A binder for the DH domain of human Rho guanine nucleotide exchange factor 2 faces a chemically mixed site. On this largely helical surface, aliphatic side chains lie among acids, bases and neutral polar groups. Covering the former releases water favorably, while covering the latter costs hydration that new interactions must repay.

Target sequence: KQQDVIYELIQTELHHVRTLKIMTRLFRTGMLEELHLEPGVVQGLFPCVDELSDIHTRFLSQLLERRRQALCPGSTRNFVIHRLGDLLISQFSGPSAEQMCKTYSEFCSRHSKALKLYKELYARDKRFQQFIRKVTRPAVLKRHGVQECILLVTQRITKYPLLISRILQHSHGIEEERQDLTTALGLVKELLSNVDEG

Starting binder, a 64-residue minibinder: SRRRREELYQELMDAFERFRESGGSEEDKAELKDAYKKLIDENGEDGLSRIERVNASIILSILQ

Structure prediction before any mutation:
């Protein structure tokens, strides 16, 4: 049961990084290179996405490396992750937590302007509308429009306390790991509280 | 209460996921609208946390 939740954390982090890559590599790049929109306009549509992408790609890499180290000999998918709390503490404390708080706070403060700009462009500019329809037509990108991606980005940090709490609930045996998970849960709740204030 | 607000917020996020996964079916859209209305009617926009307000406002934008 605990390993299922750890798997969910990793898979949903991978999906989050994918969402950020859709925003940067598909939407932003096409708006700059195909539509030749002014860089300032495009920057207004996608606040903080480069920094968010760096943060979460690094976190995902650490999670995947820990999973790789836990892979059972002779198997490509049979793993048991015994220690995760140290990675979570590292992610949600110190300079990493400060960066996350600053970045998500800025994203929250700029989201309304980004949404307004997007709706104005979509309604007013037929080339923009046609571009969006084209790049979101593939089934795998369905419902990953610009507005949906913006929501998925901010929704992510509200998932961490739920996931960590479930991992802790199913954690038995190693007292040090239980203590680290408890500490990480407190740190992520503090991070969310700080974003709400900022 | 805070617990009630968080429950309504999670119901809203769950309705959004169903709406997204169905490709925007009219049934899931109606459920999303209802979940949004319920959250706002019980709490007001000022009663939500910053992150809850952000996500609710994005959902409203998508529904328009």
């Amino acid at each position: 049961k605990q390993q299922d939740v750890i798997y969910e954390l990793i898979q949903t982090e991978l999906h989050h990084v994918r969402t950020l890559k859709i925003m940067t590599r598909l939407f932003r790049t096409g708006m700059l290179e195909e539509l030749h929109l002014e860089p300032g306009v495009v920057q207004g549509l996608f606040p903080c996405v480069d920094e968010l992408s760096d943060i979460h790609t690094r976190f995902l890499s650490q999670l995947l490396e820990r999973r790789r180290q836990a892979l059972c000999p002779g198997s490509t998918r049979n793993f048991v992750i015994h220690r995760l709390g140290d990675l979570l503490i590292s992610q949600f404390s110190g300079p990493s937590a400060e960066q996350m708080c600053k970045t998500y706070s800025e994203f929250c403060s700029r989201h309304s302007k980004a949404l307004k700009l997007y709706k104005e462009l979509y309604a007013r500019d037929k080339r923009f509308q046609q571009f969006i329809r084209k790049v979101t037509r593939p089934a795998v990108l369905k419902r990953h429009g610009v507005q949906e991606c913006i929501l998925l980005v901010t929704q992510r940090i509200t998932k961490y306390p739920l996931l960590i709490s479930r991992i802790l609930q199913h954690s038995h045996g190693i007292e040090e790991e239980r203590q680290d998970l408890t500490t990480a849960l407190g740190l992520v709740k503090e991070l969310l509280s700080n974003v709400d204030e900022g | 209460s805070r617990r009630r607000r968080e429950e309504l917020y999670q119901e809203l996020m769950d309705a959004f996921e169903r709406f997204r996964e169905s490709g925007g079916s009219e049934e899931d859209k109606a459920e999303l609208k209802d979940a949004y209305k319920k959250l706002i009617d019980e709490n007001g926009e000022d009663g939500l946390s910053r992150i809850e307000r952000v996500n609710a406002s994005i959902i409203l934008s998508i529904l328009q």

All structures and outcomes here are computed rather than measured, with each predicted complex scored at its interface. Each step mutates the current lead, the best design so far. Every target residue discussed is numbered above 100, so lower numbers always belong to the binder, which initially meets the target through helices 1 and 3.

## Step 1: Positions 20 and 51

Changing R to L at position 20 in helix 1 and I to R at position 51 in helix 3 is expected to hurt. L20 keeps contact with target R143 and adds E148 and L152. R51 forms a salt bridge with D196 but gives up isoleucine's contact with V195 and its backbone hydrogen bond. The pose shifts, and binder R50 loses hydrogen bonds to the target backbone, which may outweigh the new ion pair.

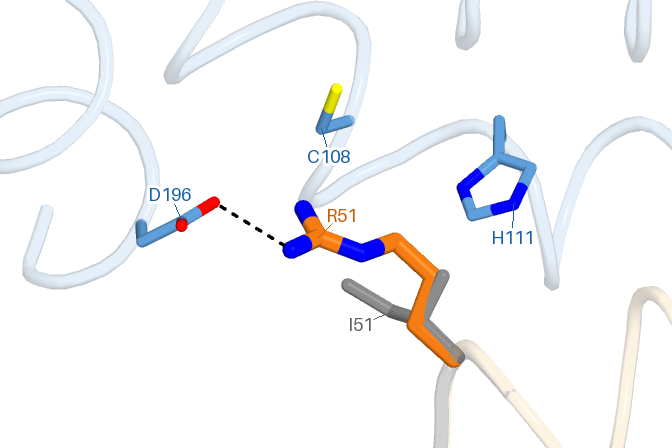
I to R at position 51, with the old binder laid onto the new pose, the old side chain gray, the new one orange, and target C108, H111 and D196 blue. Dashes in these pictures mark polar contacts in a single prediction; the discussion ignores those that don't recur across predictions.

## Step 2: Positions 10 and 61

With Q to Y at position 10 in helix 1 and S to D at position 61 in helix 3, the modelled interaction gets weaker. Y10 reaches target T158, and D61 replaces a backbone hydrogen bond to K119 with a salt bridge. However, the hydrogen bonds from R50 to G198 and from S57 to H111 disappear, possibly offsetting those gains. The starting design remains the current lead.

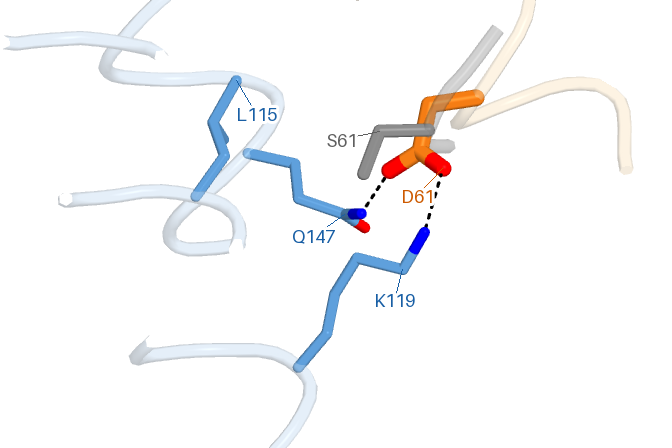
S to D at position 61, with target L115, K119 and Q147.

## Step 3: Positions 17, 50 and 51

Combining E to D at position 17, R to K at position 50 and I to T at position 51 has a positive predicted effect, and all are carried forward. Position 17, in helix 1, makes no lasting target contact either way. In helix 3, K50 retains only part of arginine's hydrogen bonding, while T51 keeps the backbone bond to D196 and adds one through its hydroxyl. A small donor plausibly suits that carboxylate, though its contribution is not isolated.

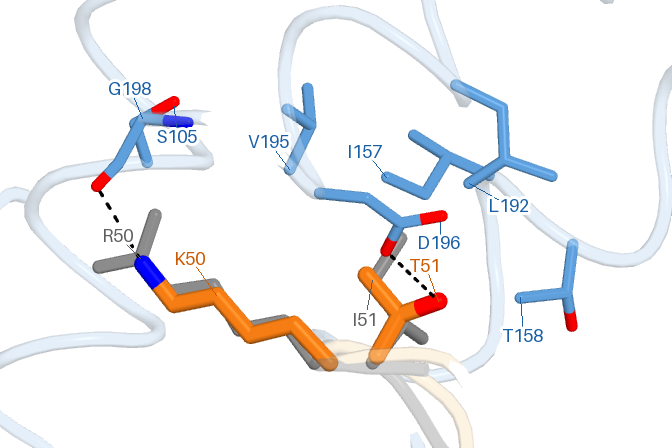
I to T at position 51 and R to K at position 50, with target L192, V195, D196 and G198.

## Step 4: Position 59

The mutation I to T at position 59 is far inferior by the score. In the current lead, this helix 3 isoleucine rests against target L151; with threonine, the binder cannot be placed reliably. A smaller, more polar side chain probably covers the leucine poorly.

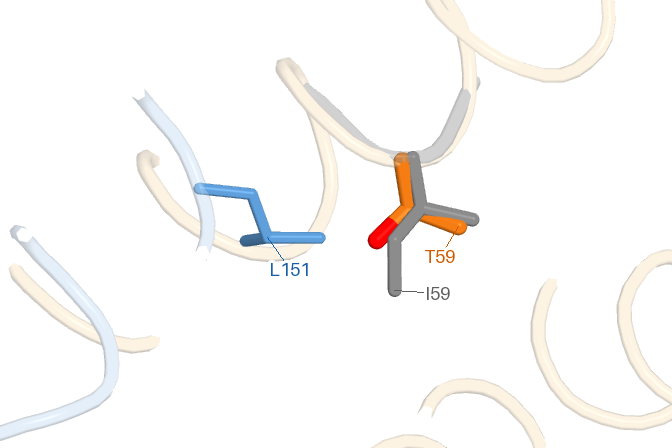
I to T at position 59, with target L151.

## Step 5: Position 16

Changing F to L at position 16 is expected to hurt greatly. The ring of F16 extends from helix 1 across target E148, L151 and L152, and the leucine variant yields no dependable complex. Hydrophobicity alone seems insufficient, suggesting that the ring's size and flat shape matter.

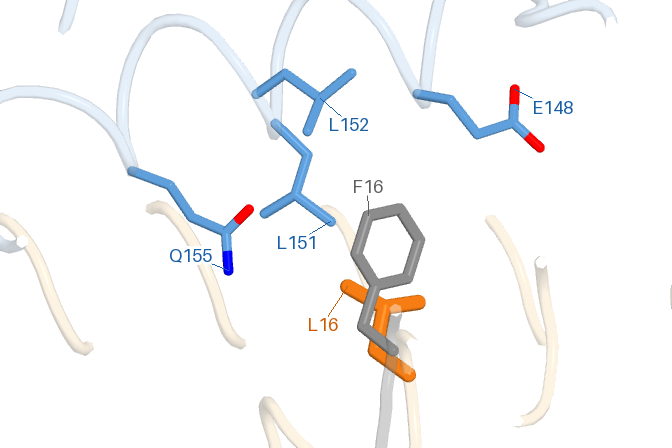
F to L at position 16, with target E148, L151 and L152.

## Step 6: Position 55

With N to A at position 55 in helix 3, the modelled interaction gets stronger, and this becomes the current lead. Asparagine lies against target L151, T154 and Q155 and hydrogen bonds to T154, whereas alanine only grazes L151 and Q155. The contacts do not explain the gain. Perhaps the amide costs more to dehydrate than its bond repays, or alanine's preference for helices helps.

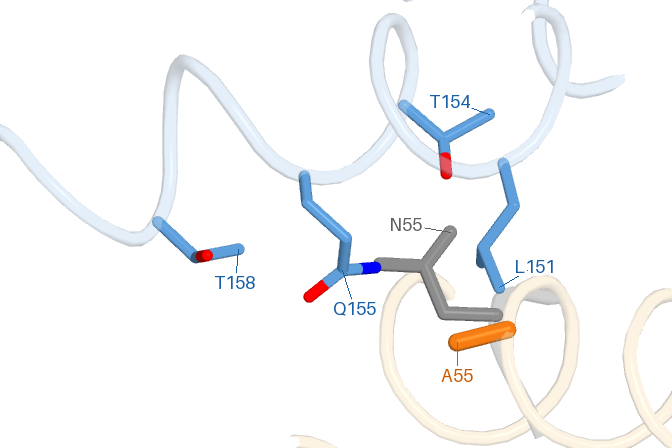
N to A at position 55, with target L151, T154 and Q155.

## Step 7: Positions 16, 57 and 58

Together, F to I at position 16, S to Q at position 57 and I to M at position 58 have a strongly negative predicted effect. Beforehand, on helix 3, S57 skims target H111 and I58 nestles among H111, L115, I150 and L151. Afterwards, no trustworthy arrangement emerges. Losing the F16 ring could suffice, as step 5 suggests, but the other mutations may contribute.

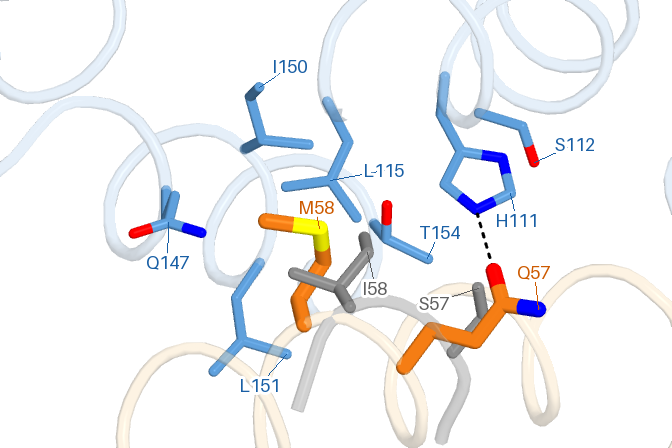
I to M at position 58 and S to Q at position 57, with target H111, L115, I150 and L151.

## Step 8: Positions 58, 62 and 64

A variant with I to N at position 58, I to H at position 62 and Q to W at position 64 is far inferior by the score. Its placement is too uncertain to assign contacts. Polar groups replace both I58 and its helix 3 neighbor I62, which lies along target Q147 and E148, while loop residue Q64 has little contact to lose. Reduced nonpolar surface is a likely cause, though no single mutation can be blamed.

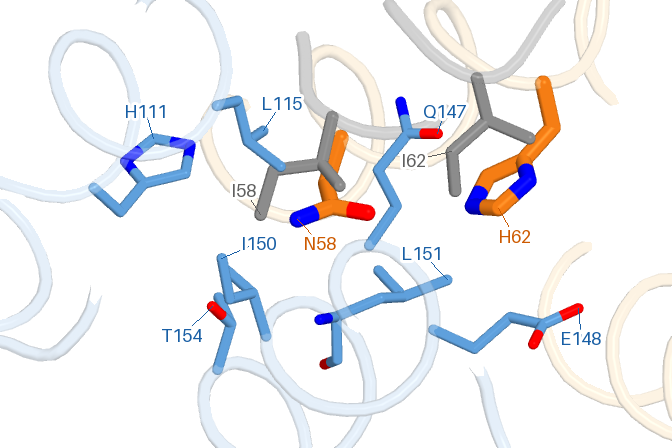
I to N at position 58 and I to H at position 62, with target L115, Q147, E148 and L151.

## Step 9: Position 19

The mutation F to Y at position 19 in helix 1 is expected to help slightly and is kept. Phenylalanine brushes target E148, and tyrosine brushes R143 as well. A hydroxyl may suit this charged rim, although no specific bond appears.

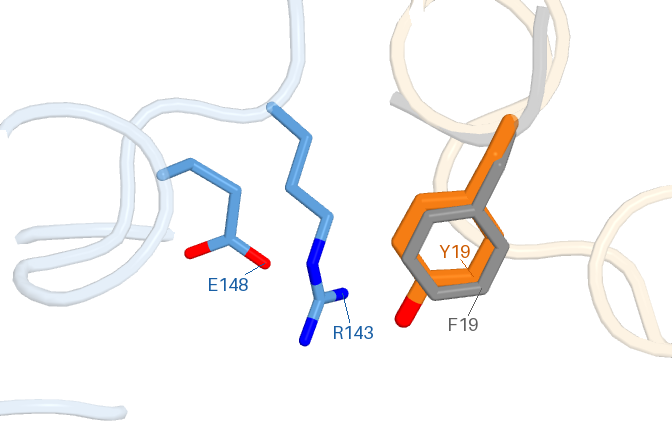
F to Y at position 19, with target R143 and E148.

## Step 10: Position 54

Changing V to T at position 54 in helix 3 leaves the score about level, so valine stays. Threonine preserves the contacts with target H111 and T154 and adds C108, while binder M13 loses L151. The similar branched shapes of valine and threonine may explain the tolerance.

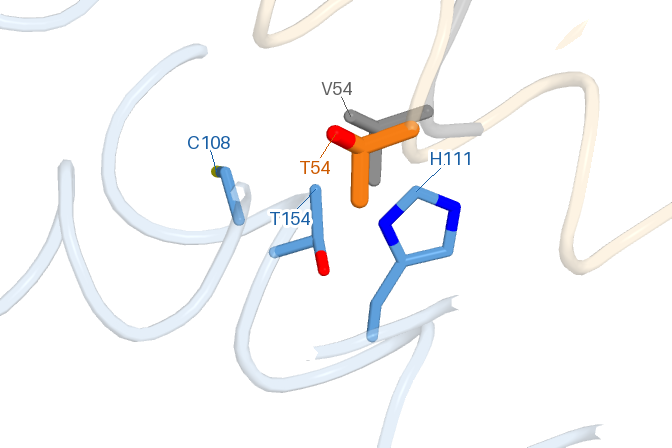
V to T at position 54, with target C108, H111 and T154.

## Step 11: Positions 24 and 64

With the loop mutations G to Y at position 24 and Q to E at position 64, the modelled interaction gets weaker. Y24 reaches target K142 and E148, where glycine only skims R143, and position 64 remains marginal. Meanwhile, F16 and R20 both lose L152, so the added bulk may disturb helix 1.

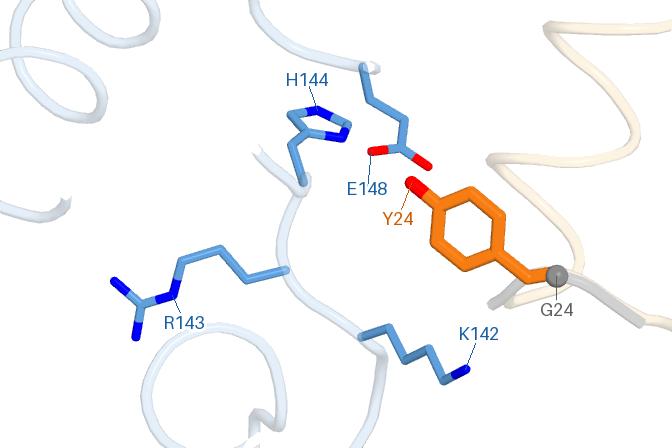
G to Y at position 24, with target K142, R143 and E148.

## Step 12: Position 20

The predicted effect of R to N at position 20 is roughly neutral, and arginine is retained. Asparagine removes a positive charge near target K142 and hydrogen bonds to H144, but surrenders arginine's contacts with R143 and L152. The gains and losses appear to cancel.

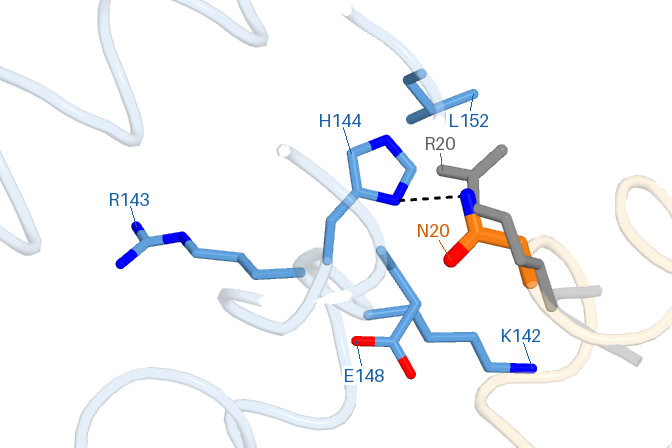
R to N at position 20, with target K142, R143, H144 and L152.

## Step 13: Positions 20 and 50

Pairing R to Q at position 20 with K to A at position 50 is expected to hurt. Q20 only approaches target H144 and E148, and A50 trades lysine's bond to G198 for backbone bonding with D196. F16 also loses E148 and L152, and I58 loses H111, so looser central packing may be responsible.

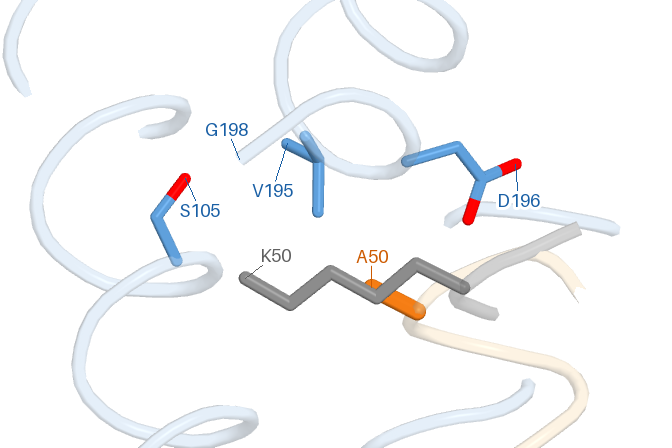
K to A at position 50, with target D196 and G198.

## Step 14: Positions 21 and 50

The combination of E to A at position 21 and K to F at position 50 is superior by the score and becomes the current lead. In helix 1, A21 sheds a faint contact with target K142. F50 gives up the bond to G198 but spreads over C108 and S109 while still touching D196. The ring may usefully cover these small side chains, though the alanine could share the credit.

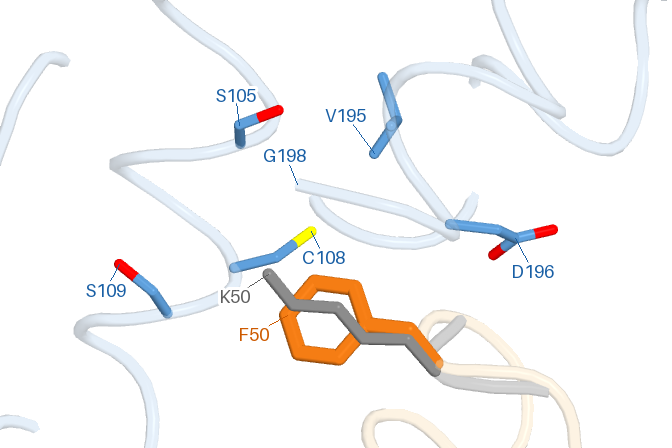
K to F at position 50, with target C108, S109 and D196.

## Step 15: Positions 50 and 58

With F to S at position 50 and I to S at position 58, the modelled interaction is about unchanged, and neither is adopted. S50 hydrogen bonds to the target backbone at V195 and D196, while S58 keeps only L151 among isoleucine's partners. New polar bonds may compensate for lost packing; in this combination, at least, I58 is replaceable.

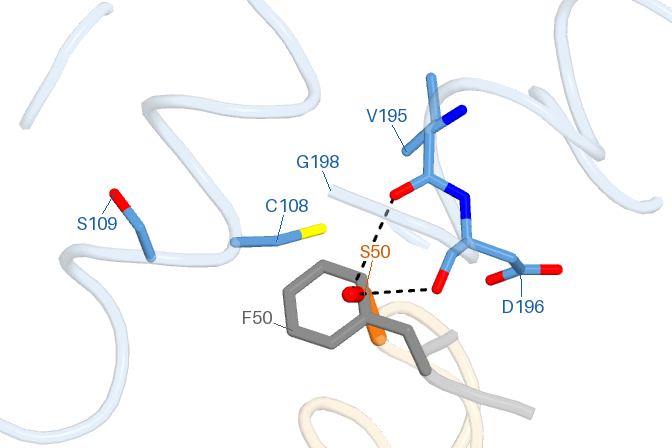
F to S at position 50, with target C108, V195 and D196.

## Step 16: Positions 54 and 59

Changing V to H at position 54 and I to M at position 59 has a large negative predicted effect. H54 gains hydrogen bonds to target C108 and H111 but leaves T154, and M59 still meets L151. In helix 1, F16 loses L152 and R20 loses its bond to R143. Either replacement may fit less well than the compact, branched residue it displaces.

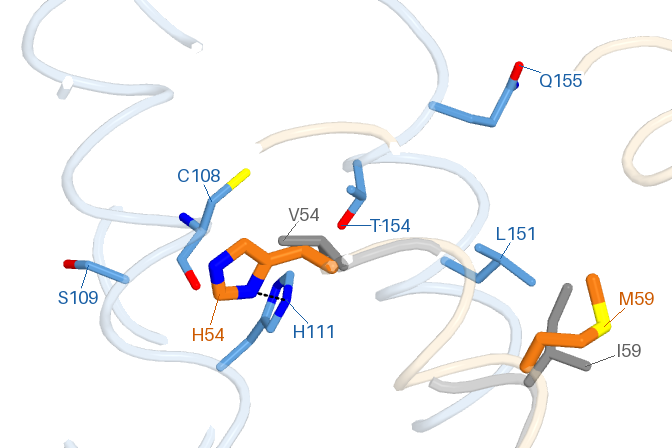
V to H at position 54 and I to M at position 59, with target C108, H111, L151 and T154.

## Step 17: Position 62

With I to K at position 62, the modelled interaction gets much weaker. Lysine forms a salt bridge with target E148, but isoleucine's contact with Q147 vanishes, F16 loses E148 and L152, and M13 loses Q155. The glutamate seems more useful as a surface to lie against than as a charge to pair with here.

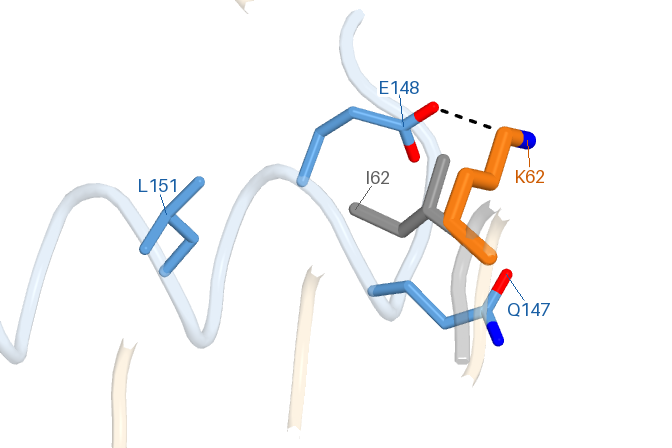
I to K at position 62, with target Q147, E148 and L151.

## Step 18: Positions 9 and 57

The mutations Y to I at position 9 and S to H at position 57 are expected to help slightly, and both are kept. In helix 1, I9 abandons tyrosine's hydrogen bonds to target Q155 and T158. H57 preserves serine's bond to H111, adds one to S112, and lies against both and L115. A polar ring offers bonding and surface together, which may just outweigh the loss.

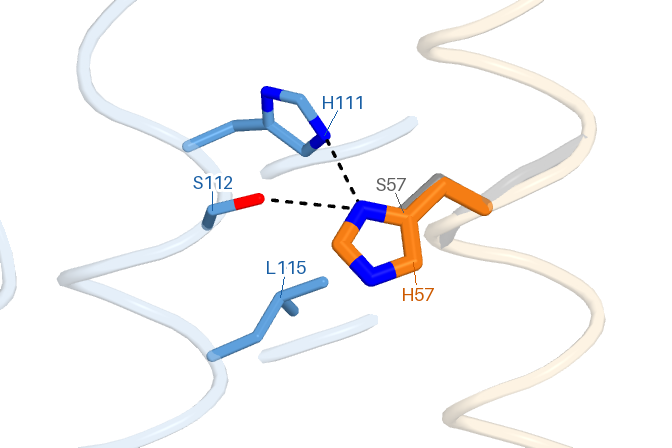
S to H at position 57, with target H111, S112 and L115.

## Step 19: Positions 49 and 50

A variant with S to T at position 49, in a loop, and F to R at position 50 is slightly inferior by the score. T49 settles against target D196, and R50 bonds to S109 and the backbone of S105, V195 and G198. However, H57 loses its packing with H111 and its bond to S112. That loss, or the cost of dehydrating arginine, may exceed the gains.

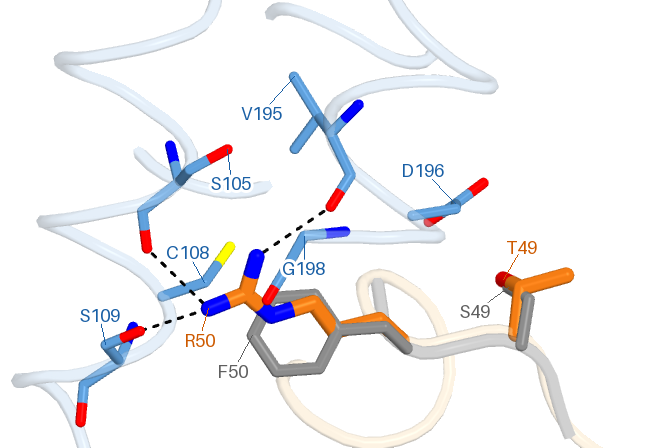
F to R at position 50 and S to T at position 49, with target S105, S109, V195, D196 and G198.

## What the predictions favor

The best design is the lead from step 18, far superior to the start by the score and with a confidently predicted interface. It carries I9, D17, Y19, A21, F50, T51, A55 and H57.

Final sequence: SRRRREELIQELMDAFDRYRASGGSEEDKAELKDAYKKLIDENGEDGLSFTERVAAHIILSILQ

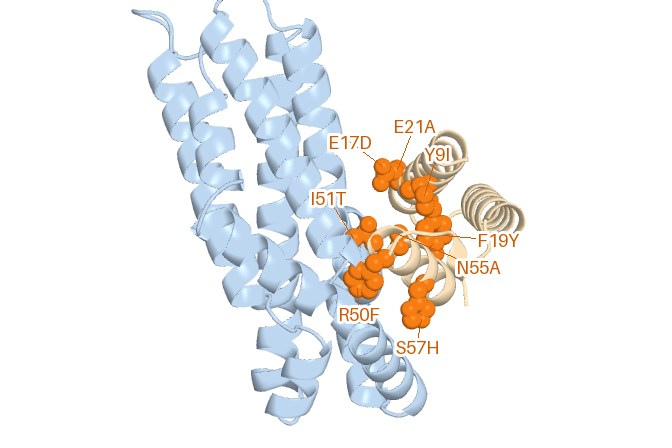
The whole final complex, with the target pale blue, the binder pale orange and side chains that differ from the start as orange spheres.

The predictions favor a nonpolar center around target L151, built from binder M13, F16, I58 and I59, with I62 alongside. Single mutations give the clearest evidence: phenylalanine over leucine at 16, isoleucine over threonine at 59 and over lysine at 62, and alanine over asparagine at 55. Position 54 accepts compact valine or threonine, and position 58 tolerates serine when 50 is also serine.

Around that center, the favored design places an aromatic ring at 50 against C108 and S109, a small hydroxyl residue at 51 beside D196, and a polar ring at 57 by H111 and S112, although each arrives with other mutations. On the charged rim, tyrosine is slightly preferred at 19, and arginine and asparagine serve about equally at 20.

The predictions argue against shrinking F16, putting polar groups at 59 or 62, and adding salt bridges or peripheral bulk at the expense of existing contacts.